Biochemist: The target is a bacterial HU family DNA-binding protein.

Its sequence is MNKGELVEQVSNWTGLTKKASREAVEAIASVITDTLATGEKVTLVGFGTFKVMQRKARTGRNPQTGQSIQIPAKKVPRFRPGKDLKDRV

The starting minibinder is PSKKKLALAALGLFLLAQRLGPKTGKKYGNQFLDTMDKMGLADKEVTRLVEESFEVMEKIKKNPTPERREKLKELNRKMYERVEKLVDQ

In silico complex, binder last:
């Protein structure tokens, strides 16, 4: 399901116009993105939680040369499924 | 995120959650009203529409007629229109 198909489903389910449904879908995605950018999490009841995790800086190895390389700390977005979602898959 | 994005995201989540039944729908509906209140956009008409939608969701759970589903969609369109005016002022 791509974004256009999702927007059509939202329109059919809610009764909103396709334009309004697109605005709602885009607002949801934008709010999640912006909230994670501040370091805060987003919890959707009955679904799960979006949050930022930090992978610690570490030393790795180049598999081609065997040389030690520095892998810097990195923030990564993560989705943690809630119980209801896990139970349905 | 702007007040408009937050309001439309919370409303969109509520409208979608209506498809998950009255229990989940009411949780998201109350969350939407709380979001509006925290932004200083609490509105008696929005509250009335949300509360009426809770009643219609219960009726749909008992007997999902086309008339009841169309009533809910009508309430959804009215909610969206009212919220849009509130955030555009």
């Amino acid at each position: 399901m791509n974004k256009g198909e999702l927007v059509e489903q939202v329109s059919n389910w809610t009764g909103l116009t396709k334009k309004a449904s697109r605005e709602a879908v885009e607002a949801i995605a934008s709010v999640i993105t912006d909230t994670l950018a501040t370091g805060e999490k987003v919890t959707l009841v009955g679904f799960g939680t979006f949050k930022v995790m930090q992978r610690k800086a570490r030393t790795g190895r180049n598999p081609q040369t065997g040389q030690s390389i520095q892998i810097p700390a990195k923030k990564v977005p993560r989705f943690r499924p809630g119980k209801d979602l896990k139970d349905r898959v | 995120p702007s007040k408009k994005k937050l309001a439309l995201a919370a409303l969109g989540l509520f409208l979608l959650a209506q498809r998950l039944g009255p229990k989940t729908g009411k949780k998201y509906g109350n969350q939407f009203l709380d979001t509006m209140d925290k932004m200083g956009l609490a509105d008696k008409e929005v509250t009335r529409l949300v509360e009426e939608s809770f009643e219609v969701m219960e009726k749909i759970k008992k007997n999902p007629t086309p008339e009841r589903r169309e009533k809910l969609k009508e309430l959804n369109r009215k909610m969206y229109e009212r919220v849009e005016k509130l955030v555009d002022q």

Structural biologist: All structures and binding effects here are computed, not measured.

Biochemist: Is the binder's p.Ala9Phe/p.Arg77Thr variant predicted to bind more poorly than the starting design, our reference?

Structural biologist: Yes, more poorly. Binder Phe9 keeps target Ile28 and Val31 but loses Ala27, while binder Thr77 keeps the backbone hydrogen bond to target Gly15 without arginine's packing. Binder Leu15 also leaves target Thr14.

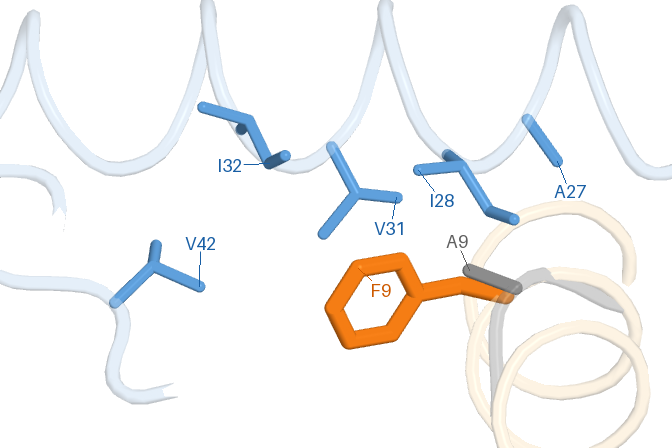
The p.Ala9Phe site, with the old side chain gray, the new one orange, and target residues including Ala27, Ile28 and Val31 blue. Throughout, dashed lines are the polar contacts of just the one model drawn; only those that persist from model to model count as bonds in the text.

Biochemist: Is p.Ala9Val/p.Arg77Gly expected to increase affinity?

Structural biologist: No, a large decrease is expected. No reliable binding arrangement emerges. Both replacements favor helices less than the originals, which might unsettle the surfaces facing target Ile28 and Gly15.

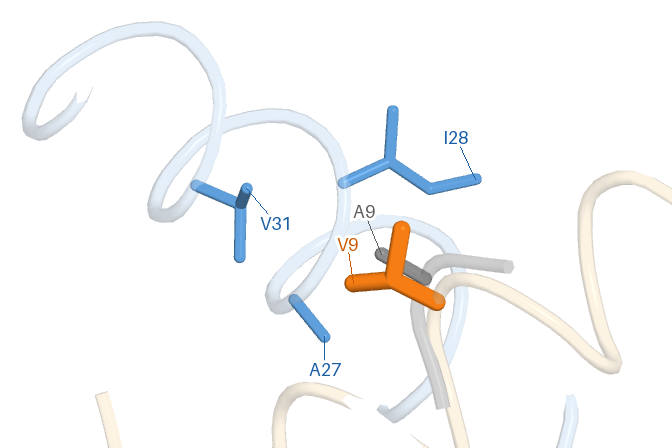
The p.Ala9Val site beside target Ala27, Ile28 and Val31.

Biochemist: Is the p.Lys5Ile/p.Asn76Gln candidate a better binder than the reference?

Structural biologist: No, it is predicted to be poorer. Binder Ile5 trades lysine's hydrogen bond to target Ser30 for contact with Ala27. The longer binder Gln76 bonds to the backbone of target Gly15 instead of Thr14, and binder Leu15 loses target Thr14.

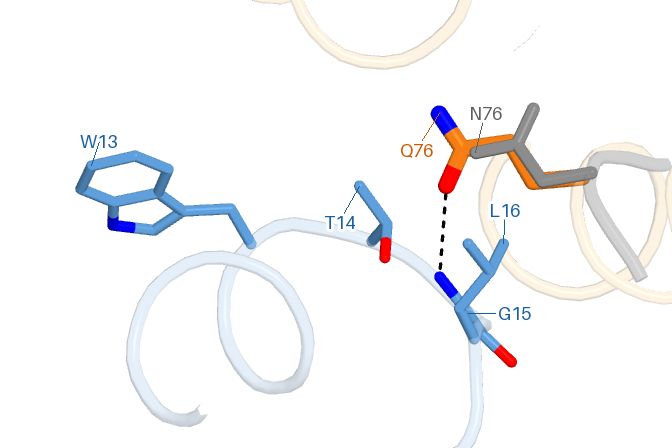
The p.Asn76Gln site beside target Thr14 and Gly15.

Biochemist: Is p.Arg77Ser/p.Tyr80Thr likely to gain or lose affinity?

Structural biologist: Likely to lose a great deal, and its placement is uncertain. Binder Arg77 normally rests against target Gly15, while binder Tyr80 covers target Leu16 and Ala20 and hydrogen-bonds to Glu23. Shorter side chains probably cannot span that surface.

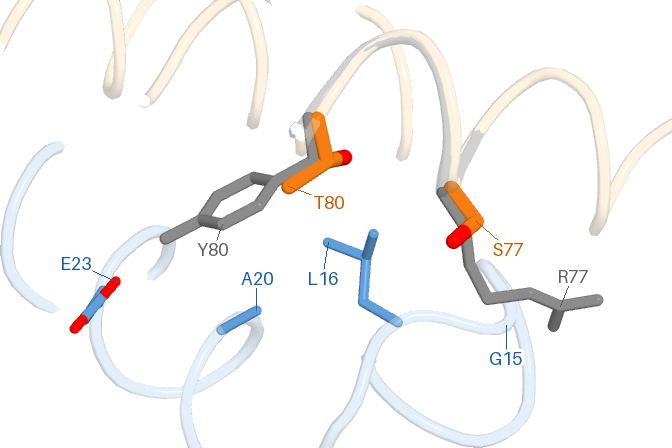
The p.Arg77Ser/p.Tyr80Thr sites overlaid on the reference pose, with target Gly15, Leu16, Ala20 and Glu23.

Biochemist: Does p.Pro1Phe/p.Leu15Tyr/p.Asn76Ile improve recognition?

Structural biologist: No, predicted recognition worsens sharply. Isoleucine lacks the amide of binder Asn76, which bonds to the target Thr14 backbone, but without a dependable model of the complex, the cause stays open.

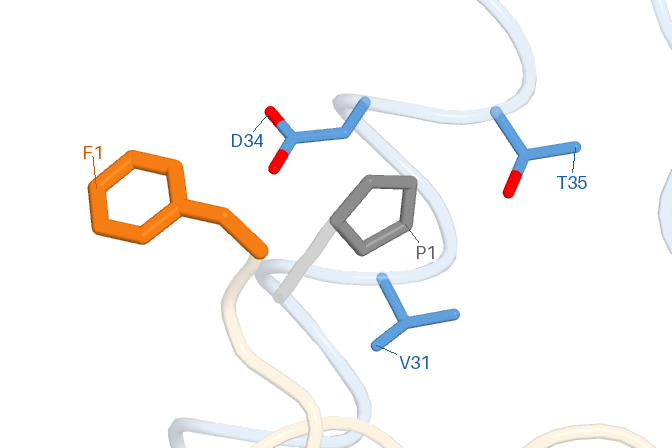
The p.Pro1Phe site overlaid on the reference pose, with target Val31, Asp34 and Thr35.

Biochemist: Does binding rise after p.Leu13Met/p.Leu16Phe/p.Arg77Thr?

Structural biologist: No, computed binding falls. Binder Met13 keeps leucine's partners, binder Phe16 adds target Thr14 and Ile28, and binder Lys5 gains packing. Binder Thr77 again loses the packing against target Gly15, which may offset those additions.

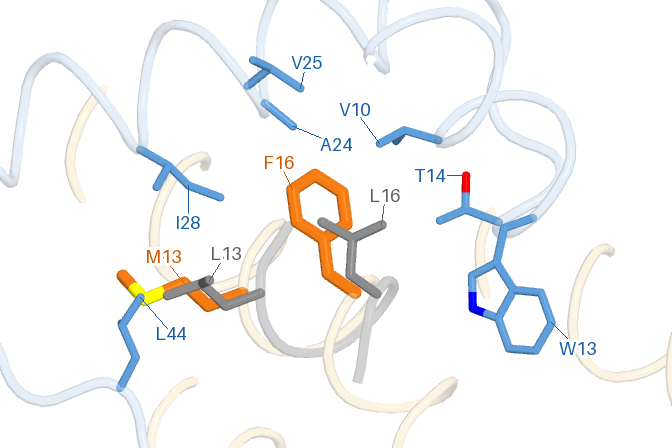
The p.Leu13Met/p.Leu16Phe sites among target Val10, Thr14, Ile28 and Leu44.

Biochemist: Is p.Leu8Tyr/p.Leu15Phe a poorer binder than the reference?

Structural biologist: Yes, it is predicted to be poorer. Binder position 8 stays peripheral, and Phe15 keeps target Thr14 and Leu16. Binder Glu84 even escapes the like charge of target Glu23, so the contacts do not explain the decline.

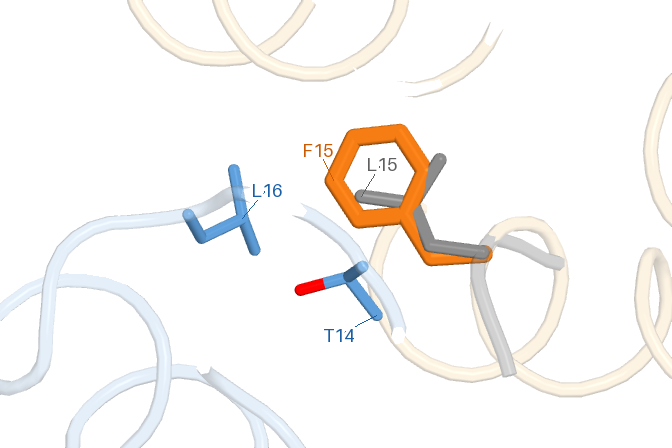
The p.Leu15Phe site beside target Thr14 and Leu16.

Biochemist: Should we expect higher affinity from p.Pro1Val/p.Gly12Leu/p.Leu15Asp?

Structural biologist: No, a steep drop is expected. The binder has no convincing placement. Its Leu12 may crowd target Ala24 and Ile28, which glycine only grazes, and its Asp15 puts charge where leucine meets target Thr14 and Leu16.

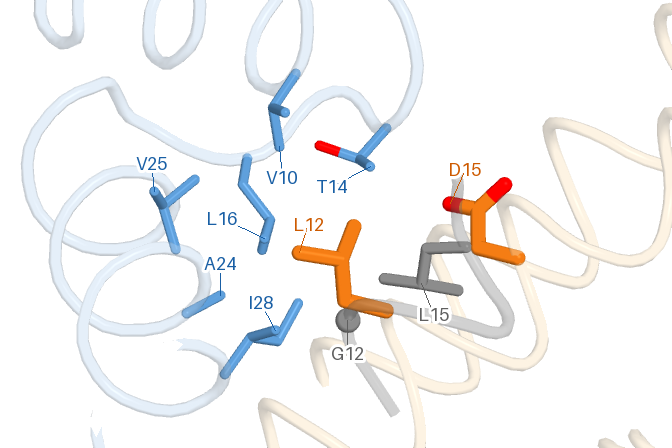
The p.Gly12Leu/p.Leu15Asp sites among target Thr14, Leu16, Ala24 and Ile28.

Biochemist: Is the p.Arg19Leu/p.Glu74Lys version a better binder?

Structural biologist: Yes, it is predicted to be better and becomes the reference. Binder Leu19 lies against target Trp13, as arginine does, and binder position 74 has no lasting contact either way. The contacts explain little, and neither substitution can take sole credit.

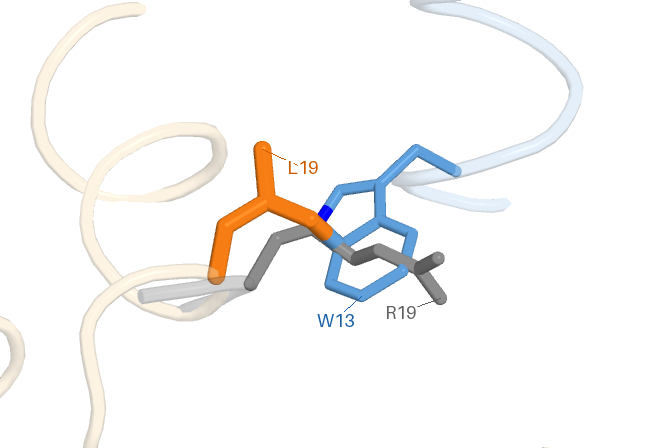
The p.Arg19Leu site beside target Trp13.

Biochemist: Assess whether p.Leu15Phe/p.Arg69Ile/p.Arg77Pro gains or loses affinity.

Structural biologist: A large loss is likely, with no trustworthy bound structure. Proline lacks a backbone amide hydrogen and may distort the binder's fourth helix, where Arg77 otherwise bonds to target Gly15.

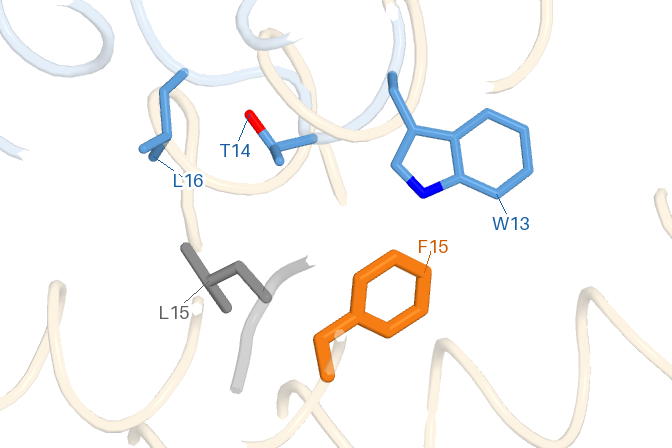
The p.Leu15Phe site overlaid on the reference pose, with target Trp13, Thr14 and Leu16.

Biochemist: Does p.Ala9Met/p.Lys73Glu/p.Tyr80Glu confer improved recognition?

Structural biologist: No, modelled recognition is far worse. The new contacts are uncertain, but the side chain of binder Glu73 cannot donate lysine's hydrogen bond to the target Asn12 backbone, and binder Glu80 could repel target Glu23, tyrosine's partner.

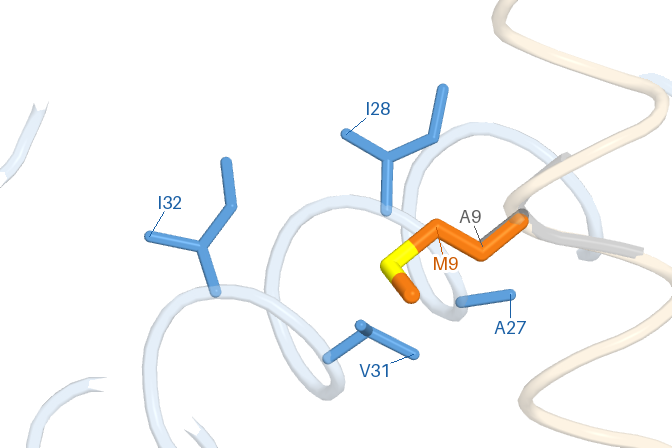
The p.Ala9Met site overlaid on the reference pose, with target Ala27, Ile28 and Val31.

Biochemist: Determine whether binding rises after p.Leu6Phe/p.Leu15Met/p.Leu16Ala.

Structural biologist: No, predicted binding falls steeply. Binder Phe6 and Met15 keep the leucines' partners, but Ala16 no longer reaches target Val10. A hydrophobic gap is a plausible cause, though this candidate does not isolate it.

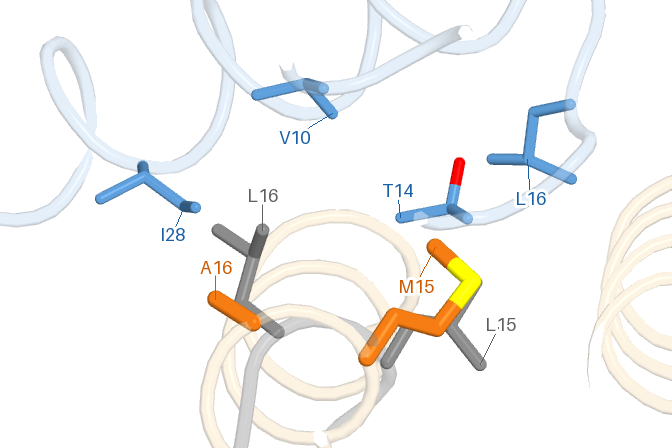
The p.Leu15Met/p.Leu16Ala sites among target Val10, Thr14, Leu16 and Ile28.

Biochemist: Is p.Thr24Tyr/p.Gly25Tyr/p.Lys27Ala a poorer binder?

Structural biologist: No, it is predicted to be better and becomes the reference. Unlike threonine, Tyr24 in the binder's loop lies against target Val45, Gly46 and Asp84, hydrogen-bonding to the aspartate. Binder Tyr25 has no stable partner, binder Ala27 gives up target Val45, and binder Arg77 gains target Leu16. The Tyr24 ring and hydroxyl plausibly suit their partly nonpolar, partly charged patch.

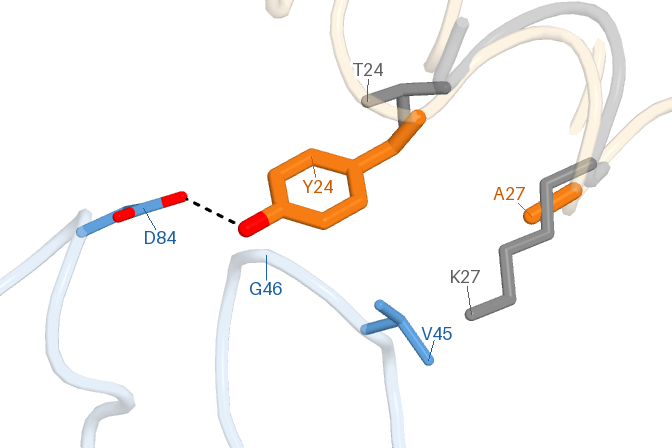
The p.Thr24Tyr/p.Lys27Ala sites beside target Val45, Gly46 and Asp84.

Biochemist: Is p.Arg69Leu/p.Asn76Leu expected to increase affinity?

Structural biologist: No, a large decrease is expected. Binder position 69 has no persistent contact before or after. Binder Leu76 touches target Thr14 but loses asparagine's hydrogen bond, possibly leaving a polar backbone group unpaired.

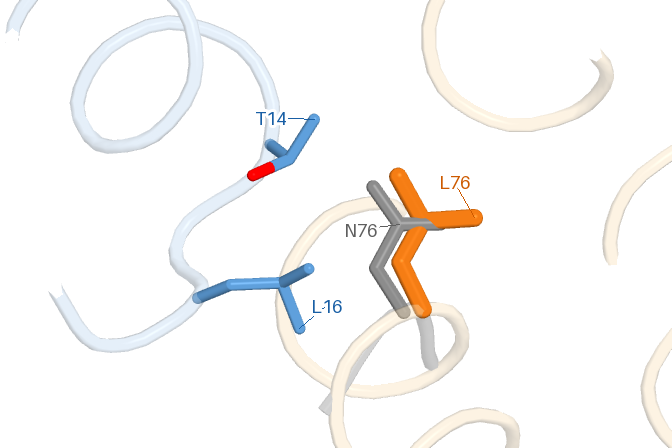
The p.Asn76Leu site beside target Thr14 and Leu16.

Biochemist: Does p.Pro1Met/p.Leu19Arg/p.Gly21Met bind better than the reference?

Structural biologist: Yes, predicted binding improves, and all three substitutions carry forward. Binder Met1 settles against target Val31 and Asp34, which proline only skims, and binder Met21 newly brushes target Val45 to Phe47. The restored binder Arg19 keeps target Trp13, now joined by binder Leu16. Flexible methionines may fill out the interface edges, so this does not show that arginine beats leucine.

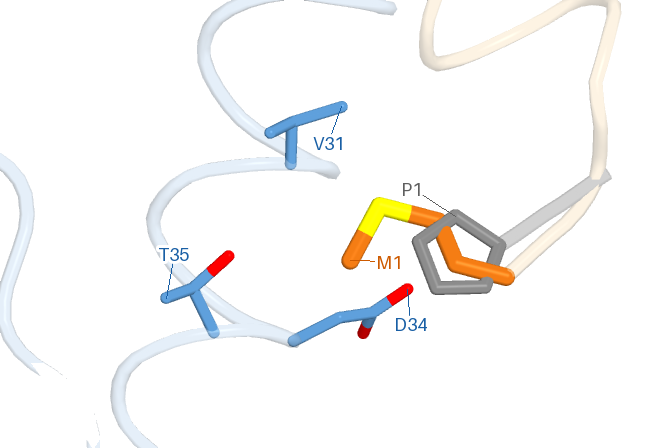
The p.Pro1Met site beside target Val31, Asp34 and Thr35.

Biochemist: Is p.Leu6Lys/p.Lys73Glu/p.Tyr80Gly likely to gain or lose affinity?

Structural biologist: Likely to lose heavily. Binder Lys6 abandons target Val31, binder Glu73 loses target Asn12 and Thr14, and binder Gly80 retains only a glancing contact with target Leu16. Both packing and hydrogen bonding suffer, including the bond from binder Lys5 to target Ser30.

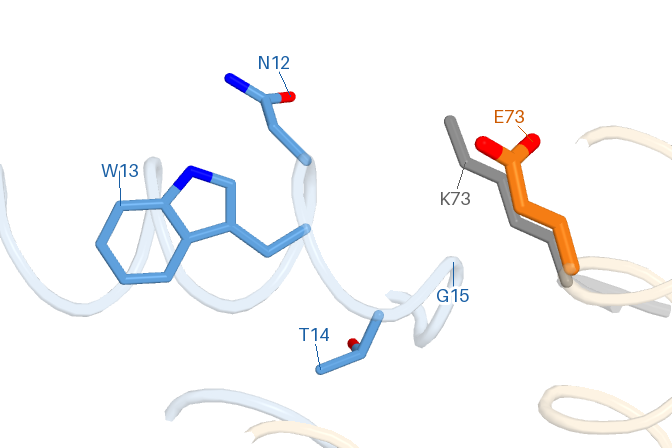
The p.Lys73Glu site beside target Asn12, Thr14 and Gly15.

Biochemist: Does p.Ala9Phe/p.Gly12Trp/p.Lys73Asn improve recognition?

Structural biologist: No, computed recognition worsens greatly. Binder Trp12 presses on target Ala24, but binder positions 6, 9 and 13 lose target Val31, Ala27 and Ile28 respectively, suggesting that the bulky rings displace the first helix. Binder Asn73 also loses the bond to target Asn12.

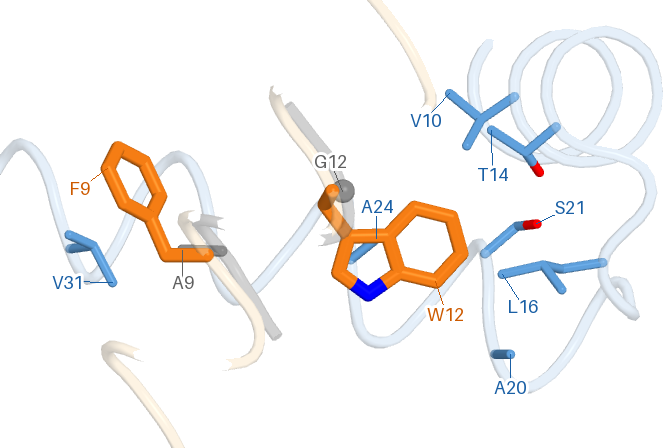
The p.Ala9Phe/p.Gly12Trp sites among target Val10, Leu16, Ala24 and Val31.

Biochemist: Which design is best overall?

Structural biologist: The one carrying p.Pro1Met/p.Gly21Met/p.Thr24Tyr/p.Gly25Tyr/p.Lys27Ala/p.Glu74Lys, with position 19 back to arginine. It is predicted to bind far better than the start, with a confidently modelled interface.

Its sequence is MSKKKLALAALGLFLLAQRLMPKYYKAYGNQFLDTMDKMGLADKEVTRLVEESFEVMEKIKKNPTPERREKLKKLNRKMYERVEKLVDQ

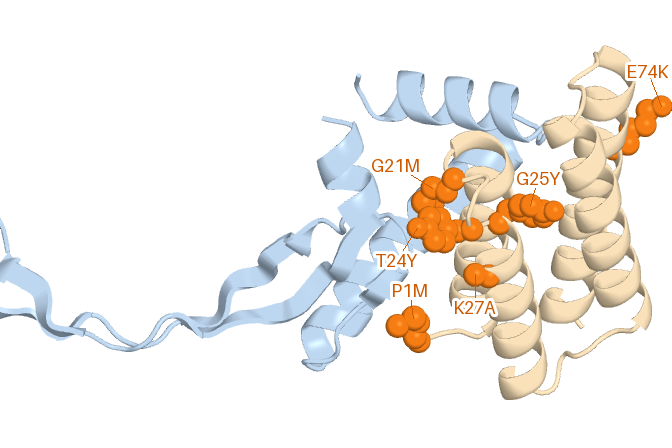
The final complex, with the target pale blue, the binder pale orange, and side chains that differ from the start as orange spheres.

Biochemist: What does this target want from a binder?

Structural biologist: The predictions favor a first helix with leucines at 6, 13, 15 and 16 around small Ala9 and Gly12, fitting the nonpolar surface of target Val10, Leu16, Ile28, Val31 and Leu44. Binder Lys5 bonds to target Ser30, while binder Arg19 and Leu20 meet target Trp13.

On the binder's fourth helix, they favor the hydrogen-bond donors Lys73, Asn76 and Arg77 facing the backbone of target Asn12, Thr14 and Gly15, with binder Tyr80 covering target Leu16 and Ala20 and bonding to Glu23. At the edges, they favor binder Met1 against target Val31, and binder Tyr24 and Tyr28 around target Val45.

Because the substitutions come in groups, individual preferences remain inferences. Still, the predictions argue against bulk at binder positions 9 and 12, charge at 6 and 15, shortening at 16, 77 or 80, and replacing the donors that pair with the target's backbone.